# Fitting a nanobody to a Campylobacter nucleotidyltransferase domain

A phenylalanine sits midway along a strand at this site, with an aspartate two positions away on either side and helices nearby. It belongs to the target, a polymerase beta nucleotidyltransferase domain-containing protein from Campylobacter ureolyticus.

Target sequence: MENLDNTHLPKGIQDKLIKKLKSLKPREIWIFGSYAKGTPKPSSDIDLFVIKKKIKKDFHEDIVNLRNELNKLGKKYGIDIDLFIDTKDLVEEKLLDEDEFYTSVFDGASRIYTKKDGINISILLQKKSWFDKIMQKVKIIFMKCFGIKDSDAKKNSEI

Starting nanobody (VHH): QVQLVESGGGLVQAGDSLRLACAASGITLSTYAVGWFRQAPGKEREYIARINRYDGSTYYADSVKGRYTISRDNAKNTAYLQMNSLKPEDTANYYCAAGLFYSSSKRPGHYQYWGQGTQVTVSS

Predicted complex (target, then binder):
């Protein structure tokens, strides 16, 4: 069931989008961008983010037909359709790391399809902020007590 | 560190050809959509071409269709923009960009990585 509201899609296109995207065996389907935020313009795209559990080696060969079908549907409504696809684990990792792109995608996004156990975006963002604030205070107290300068040598995985 | 580095720009005369290259490091370019954009002074950035993730299918803006060809060499981790029959109107700074979408995005904000640009100047 939908856990978010505030999508401003033309009537009927949302159900058609979900029907076509189910061929990907998604765990979740999100709308983001202007249609999710309620600020669409005539030139606005429908921005979709599909979350899967895993992406198999041959998954990308399956996308060609879907991309063509989405392009046809978009032409029928006069609206371009943009599609992003990633795994649940990667999305969670990117949101916890405050990745600029992923954070902007899910800030104000609307989930239009979910299986059980979907991502709780609100909790992820809230936990990261609270944890960071506490760790910063601990860091400041420690540096004051021991005269140790802040060190920020982290390594990130490439996508 | 991901980097996209454009090269191949310069000064040419109308009717000439140029081939731009976009060399990538820190990512496997074939797993990204690669777009080319251009920006003339005082104008908004214009989407001109895209090569899609994995299958290499292509798309062109009407302003360059038939004159430009985008391609990708996976072994060199490099994308190319062949520009033929150049016109003074093609004068601009040309940017390559890489994005993780599976669709026909023309929007700069959907591209995660950008080059610094290479200047193309076409004299009459």

The structures are computer models, and the effects on binding are predicted from them rather than measured. Each mutant is made from, and compared with, the best design so far, called the working design. Residues belong to the binder unless marked as the target's.

## Mutant 1: S105K

S105 in CDR3 only grazes target D82. With lysine here, the binder is predicted to bind less readily. No reliable pose emerges, so contacts cannot explain the loss.

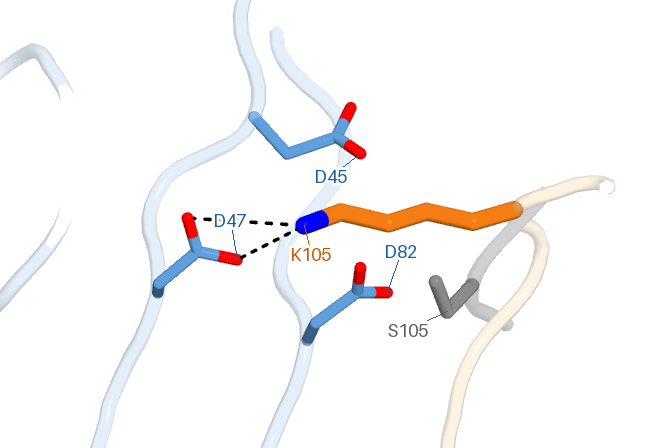
S105K near target D45, D47 and D82, with the old side chain gray, the new one orange and target residues blue. The close-ups each come from a single predicted structure, whose polar contacts are dashed; only those that persist from model to model count as bonds in the text.

## Mutant 2: S103R

S103 in CDR3 lies against target D82 and L83, hydrogen bonding to the aspartate and to the leucine's backbone. Predicted affinity decreases sharply with arginine. The pose is uncertain, but a long side chain probably cannot fit so close to the strand.

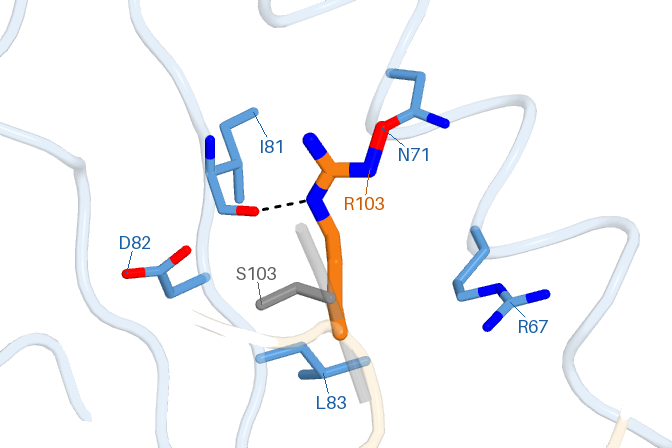
S103R with target R67, D82 and L83.

## Mutant 3: Y54F, L100N, F101A, Q112E

Y54 in CDR2 rests on target H60. In CDR3, L100 brushes target F84 and Y102, binder F101 leans on target F84, and Q112 meets target F101. Together, the mutations greatly help predicted binding, and this becomes the working design.

N100 contacts target F84 and hydrogen bonds to target D86 and the backbone of target I85. E112 stays on target F101 and adds a salt bridge to target K94, despite the nearby negative charge of target D99. F54 keeps its histidine contact, while A101 has no steady partner. Backbone pairing with target L83 passes from binder Y102 to S103, and D55 and S57 lose their bonds to target R67. The new polar contacts plausibly drive the gain, though no mutation is isolated.

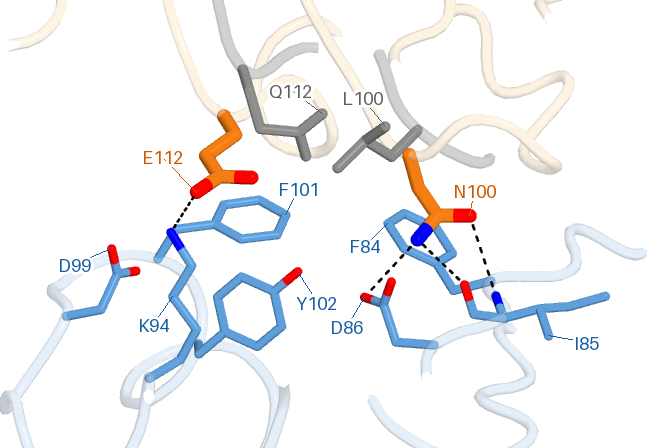
L100N and Q112E with target F84, I85, D86, K94, D99 and F101.

## Mutant 4: N52Q, H110Y

N52 in CDR2 has no lasting target contact, while H110 in CDR3 hydrogen bonds to target D82 and rests on target F84. The pair's computed effect is to weaken binding severely. There is no dependable pose. Tyrosine may be too large for the histidine's place, but N52Q could also contribute.

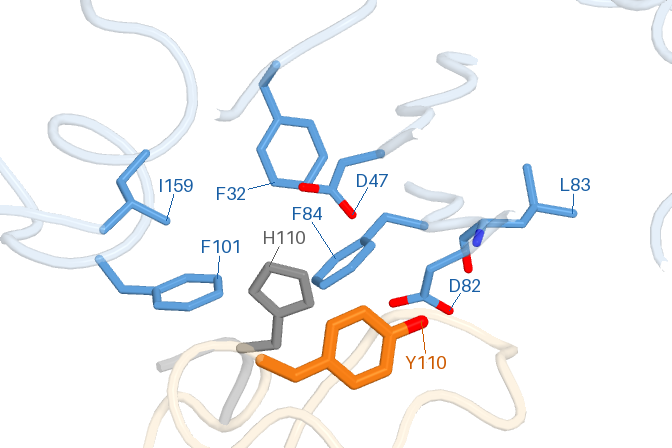
H110Y laid onto the earlier design's pose, with target D47, D82 and F84.

## Mutant 5: N52S, D55E, N100T, S105A

In CDR2, N52 has no steady partner and D55 grazes target V64. N100 engages target F84, I85 and D86, and the S105 backbone bonds to target D82. This mutant's predicted affinity is roughly maintained, and the working design stays.

E55 reaches target V64 and forms a salt bridge with target R67, but T100 lacks the asparagine's hydrogen bonds, and positions 103 and 105 lose theirs to target D82. Gains and losses may cancel.

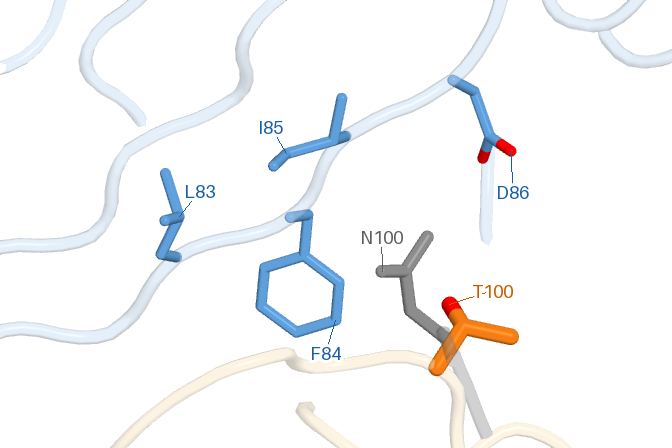
N100T beside target L83, F84, I85 and D86.

## Mutant 6: S105E, H110S

S105 bonds to target D82 through its backbone, and H110 contacts target D82 and F84. The model estimates that these mutations greatly diminish binding, and it finds no convincing pose. Glutamate may be repelled by the target's aspartates, and serine cannot supply a ring's packing, so either could be responsible.

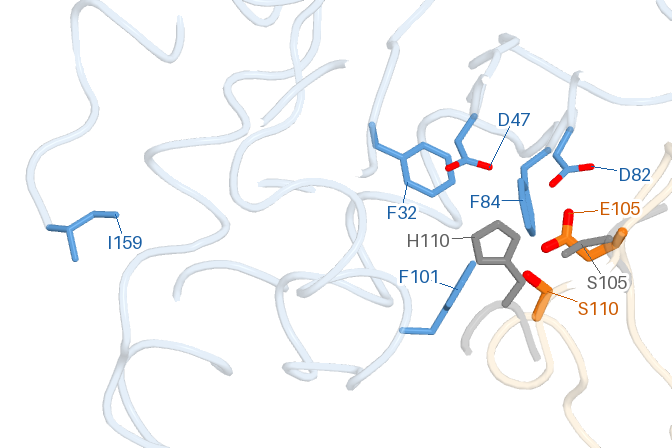
H110S and S105E with target D47, D82 and F84.

## Mutant 7: N52D

N52 makes no consistent contact with the target. With aspartate there, the binder is expected to bind less readily.

D52 and D55 both form salt bridges with target R67, but N100 loses its hold on target F84, I85 and D86. Drawing CDR2 toward the arginine may cost more in CDR3 than it returns, although mutant 5 tolerates a similar trade.

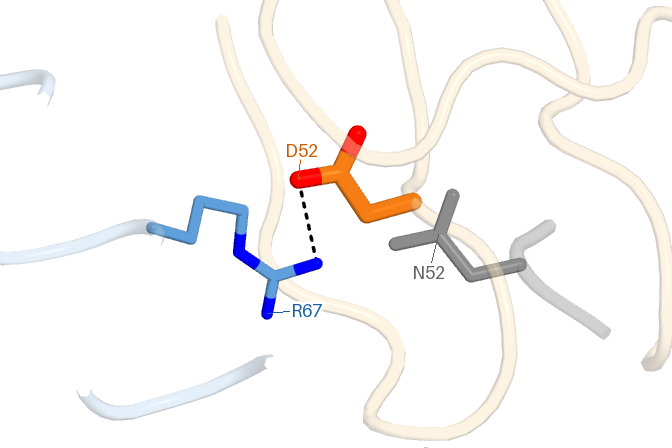
N52D beside target R67.

## Mutant 8: F54H, S105R, G109R, Y111D

F54 rests on target H60, the S105 backbone bonds to target D82, and G109 and Y111 in CDR3 skim target F101. Modelled affinity falls steeply against the working design. With four mutations and no trustworthy pose, the cause cannot be assigned.

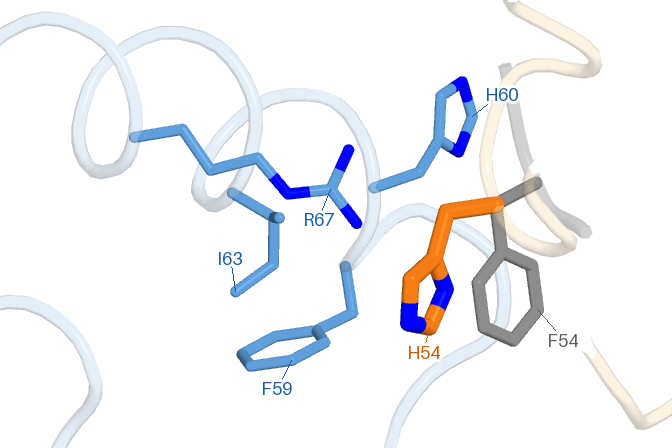
F54H laid onto the earlier design's pose, with target F59, H60, I63 and R67.

## Mutant 9: S104R

S104 in CDR3 hydrogen bonds to target D82 through its backbone. Arginine helps predicted binding and joins the working design.

R104 keeps that bond and lies against target R67, while E112 gains contact with target Y102. Arginines can stack their flat ends despite sharing a charge, so the added packing may outweigh the repulsion.

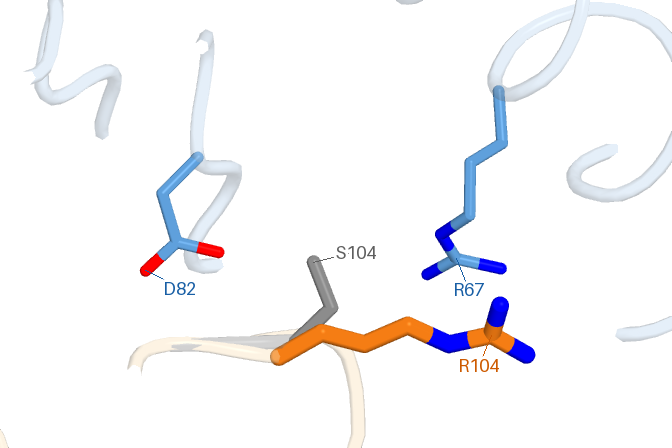
S104R with target R67 and D82.

## Mutant 10: T31Y, R53P

Neither T31 in CDR1 nor R53 in CDR2 touches the target steadily. The pair's predicted effect is to strengthen binding, and both are carried forward.

The new residues make no steady contact either, and binder Y102 loses its contact with target I55, so the interface does not explain the gain. Proline might stiffen CDR2, but that is a guess.

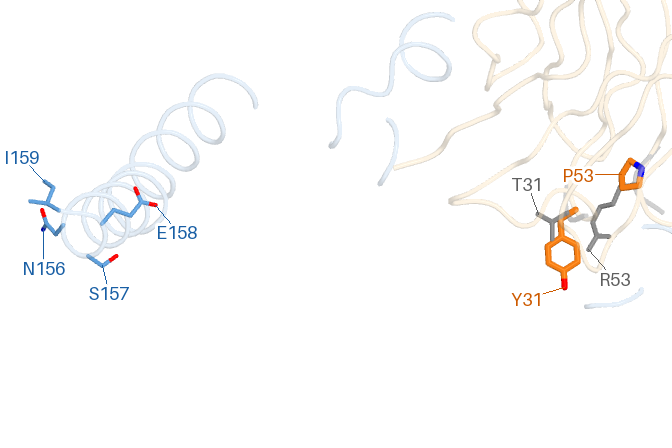
T31Y and R53P with target N156, S157, E158 and I159.

## Mutant 11: S105K

In the current working design, S105 lightly touches target D82. The lysine mutant's computed affinity is greatly decreased.

K105 forms salt bridges with target D45 and D80, yet E112 loses its bridge to target K94. Making room for lysine may disturb the rest of CDR3, even though its charge suits this acidic patch.

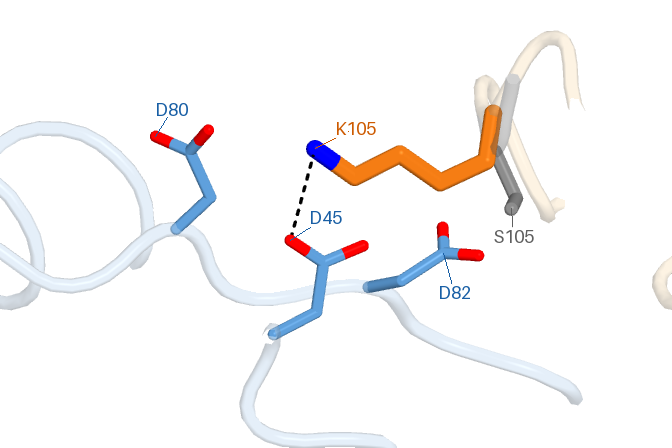
S105K among target D45, D80 and D82.

## Mutant 12: S103L

S103 hydrogen bonds to target D82, pairs backbones with target L83 and touches target F84. The model estimates that leucine diminishes binding severely.

Of these contacts only the one with target F84 survives, and R104 also loses its backbone bond to target D82. The extra bulk probably pries the loop off the strand.

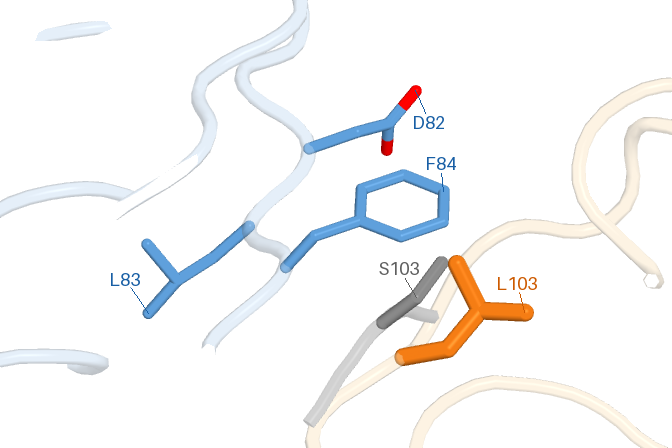
S103L against target D82, L83 and F84.

## Mutant 13: S105Y

S105 has just a glancing contact with target D82. With tyrosine, the binder is predicted to bind far less readily.

Y105 lies against target D45, D80 and D82 and hydrogen bonds to target D80, so the contacts alone do not explain the drop. As with lysine, crowding is plausible, as is the cost of stripping water from the aspartates.

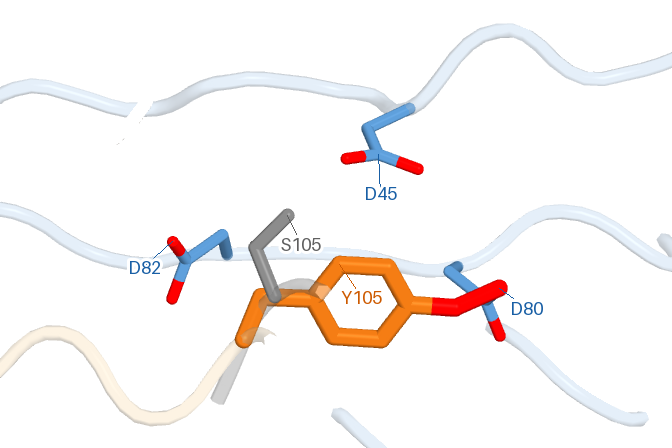
S105Y among target D45, D80 and D82.

## Mutant 14: F54M, S103N

F54 sits on target H60, and S103 engages target D82, L83 and F84. Predicted affinity decreases sharply following these mutations, and no reliable pose remains. The loss fits the other enlargements of S103, but removing the ring at position 54 may matter too.

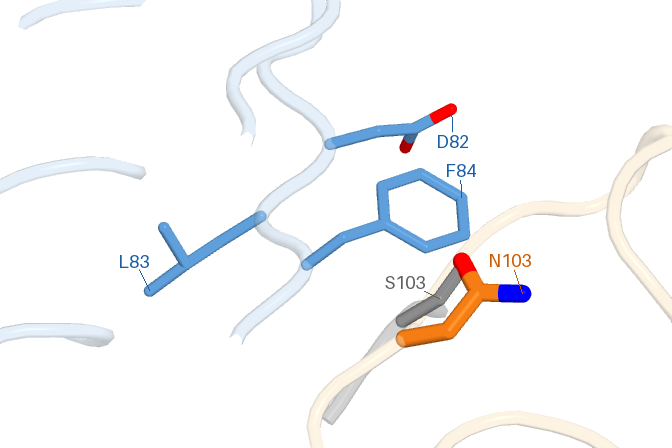
S103N with target D82, L83 and F84.

## Mutant 15: H110I

H110 rests against target F84. Isoleucine strongly hinders modelled binding.

I110 still contacts target F84, but the binder shifts. S103 loses its bond to target D82, binder Y102 its backbone bond to target R67, and N100 its packing against target F84. New bonds to the backbone of target L83 and I85 apparently fail to compensate. Histidine's flat ring may set the loop's position in a way a branched side chain cannot.

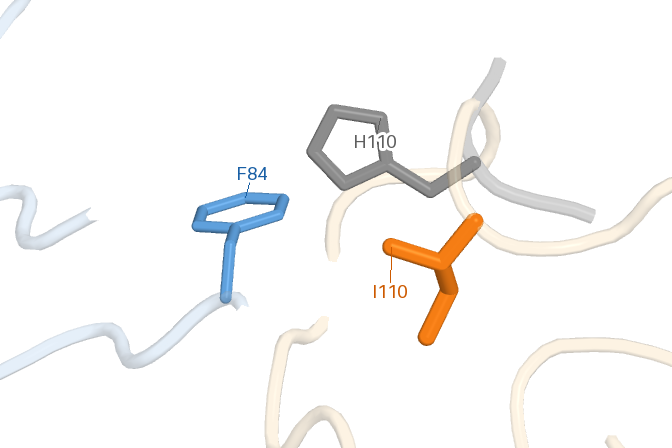
H110I beside target F84, with the old binder laid onto the new pose.

## What this target wants

The best design is mutant 10, predicted to bind far better than the start. It carries T31Y, R53P, Y54F, L100N, F101A, S104R and Q112E.

Final sequence: QVQLVESGGGLVQAGDSLRLACAASGITLSYYAVGWFRQAPGKEREYIARINPFDGSTYYADSVKGRYTISRDNAKNTAYLQMNSLKPEDTANYYCAAGNAYSRSKRPGHYEYWGQGTQVTVSS

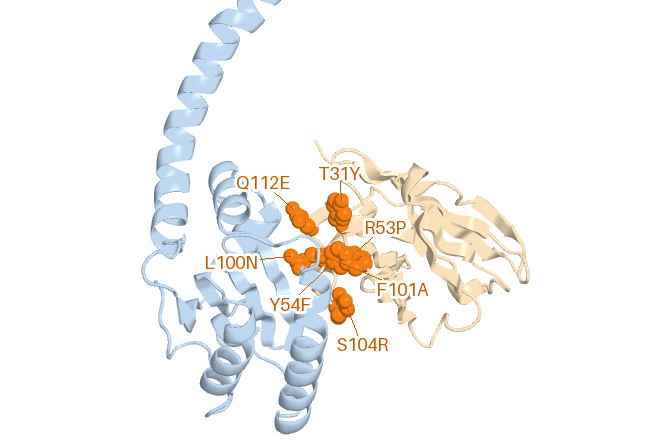
The final complex, with the target pale blue, the binder pale orange and side chains that differ from the start as orange spheres.

The predictions favor a CDR3 fitted closely along the target strand from D82 to D86, with serine at 103, arginine at 104, a small residue at 105 and histidine at 110. Asparagine at 100 and glutamate at 112 supply polar contacts to target D86 and K94 respectively, though they arrive in a group, as do Y31 and P53. Aromatic F54 and binder Y102 cover the helix around target H60. R107 pairs with target D47 and Y113 bonds to target K94, but these two, like binder Y102, are never varied.

The predictions disfavor bulk at 103 or 105, replacement of H110, and aspartate at 52. Above all, they caution against adding a salt bridge at the expense of contacts CDR3 already makes.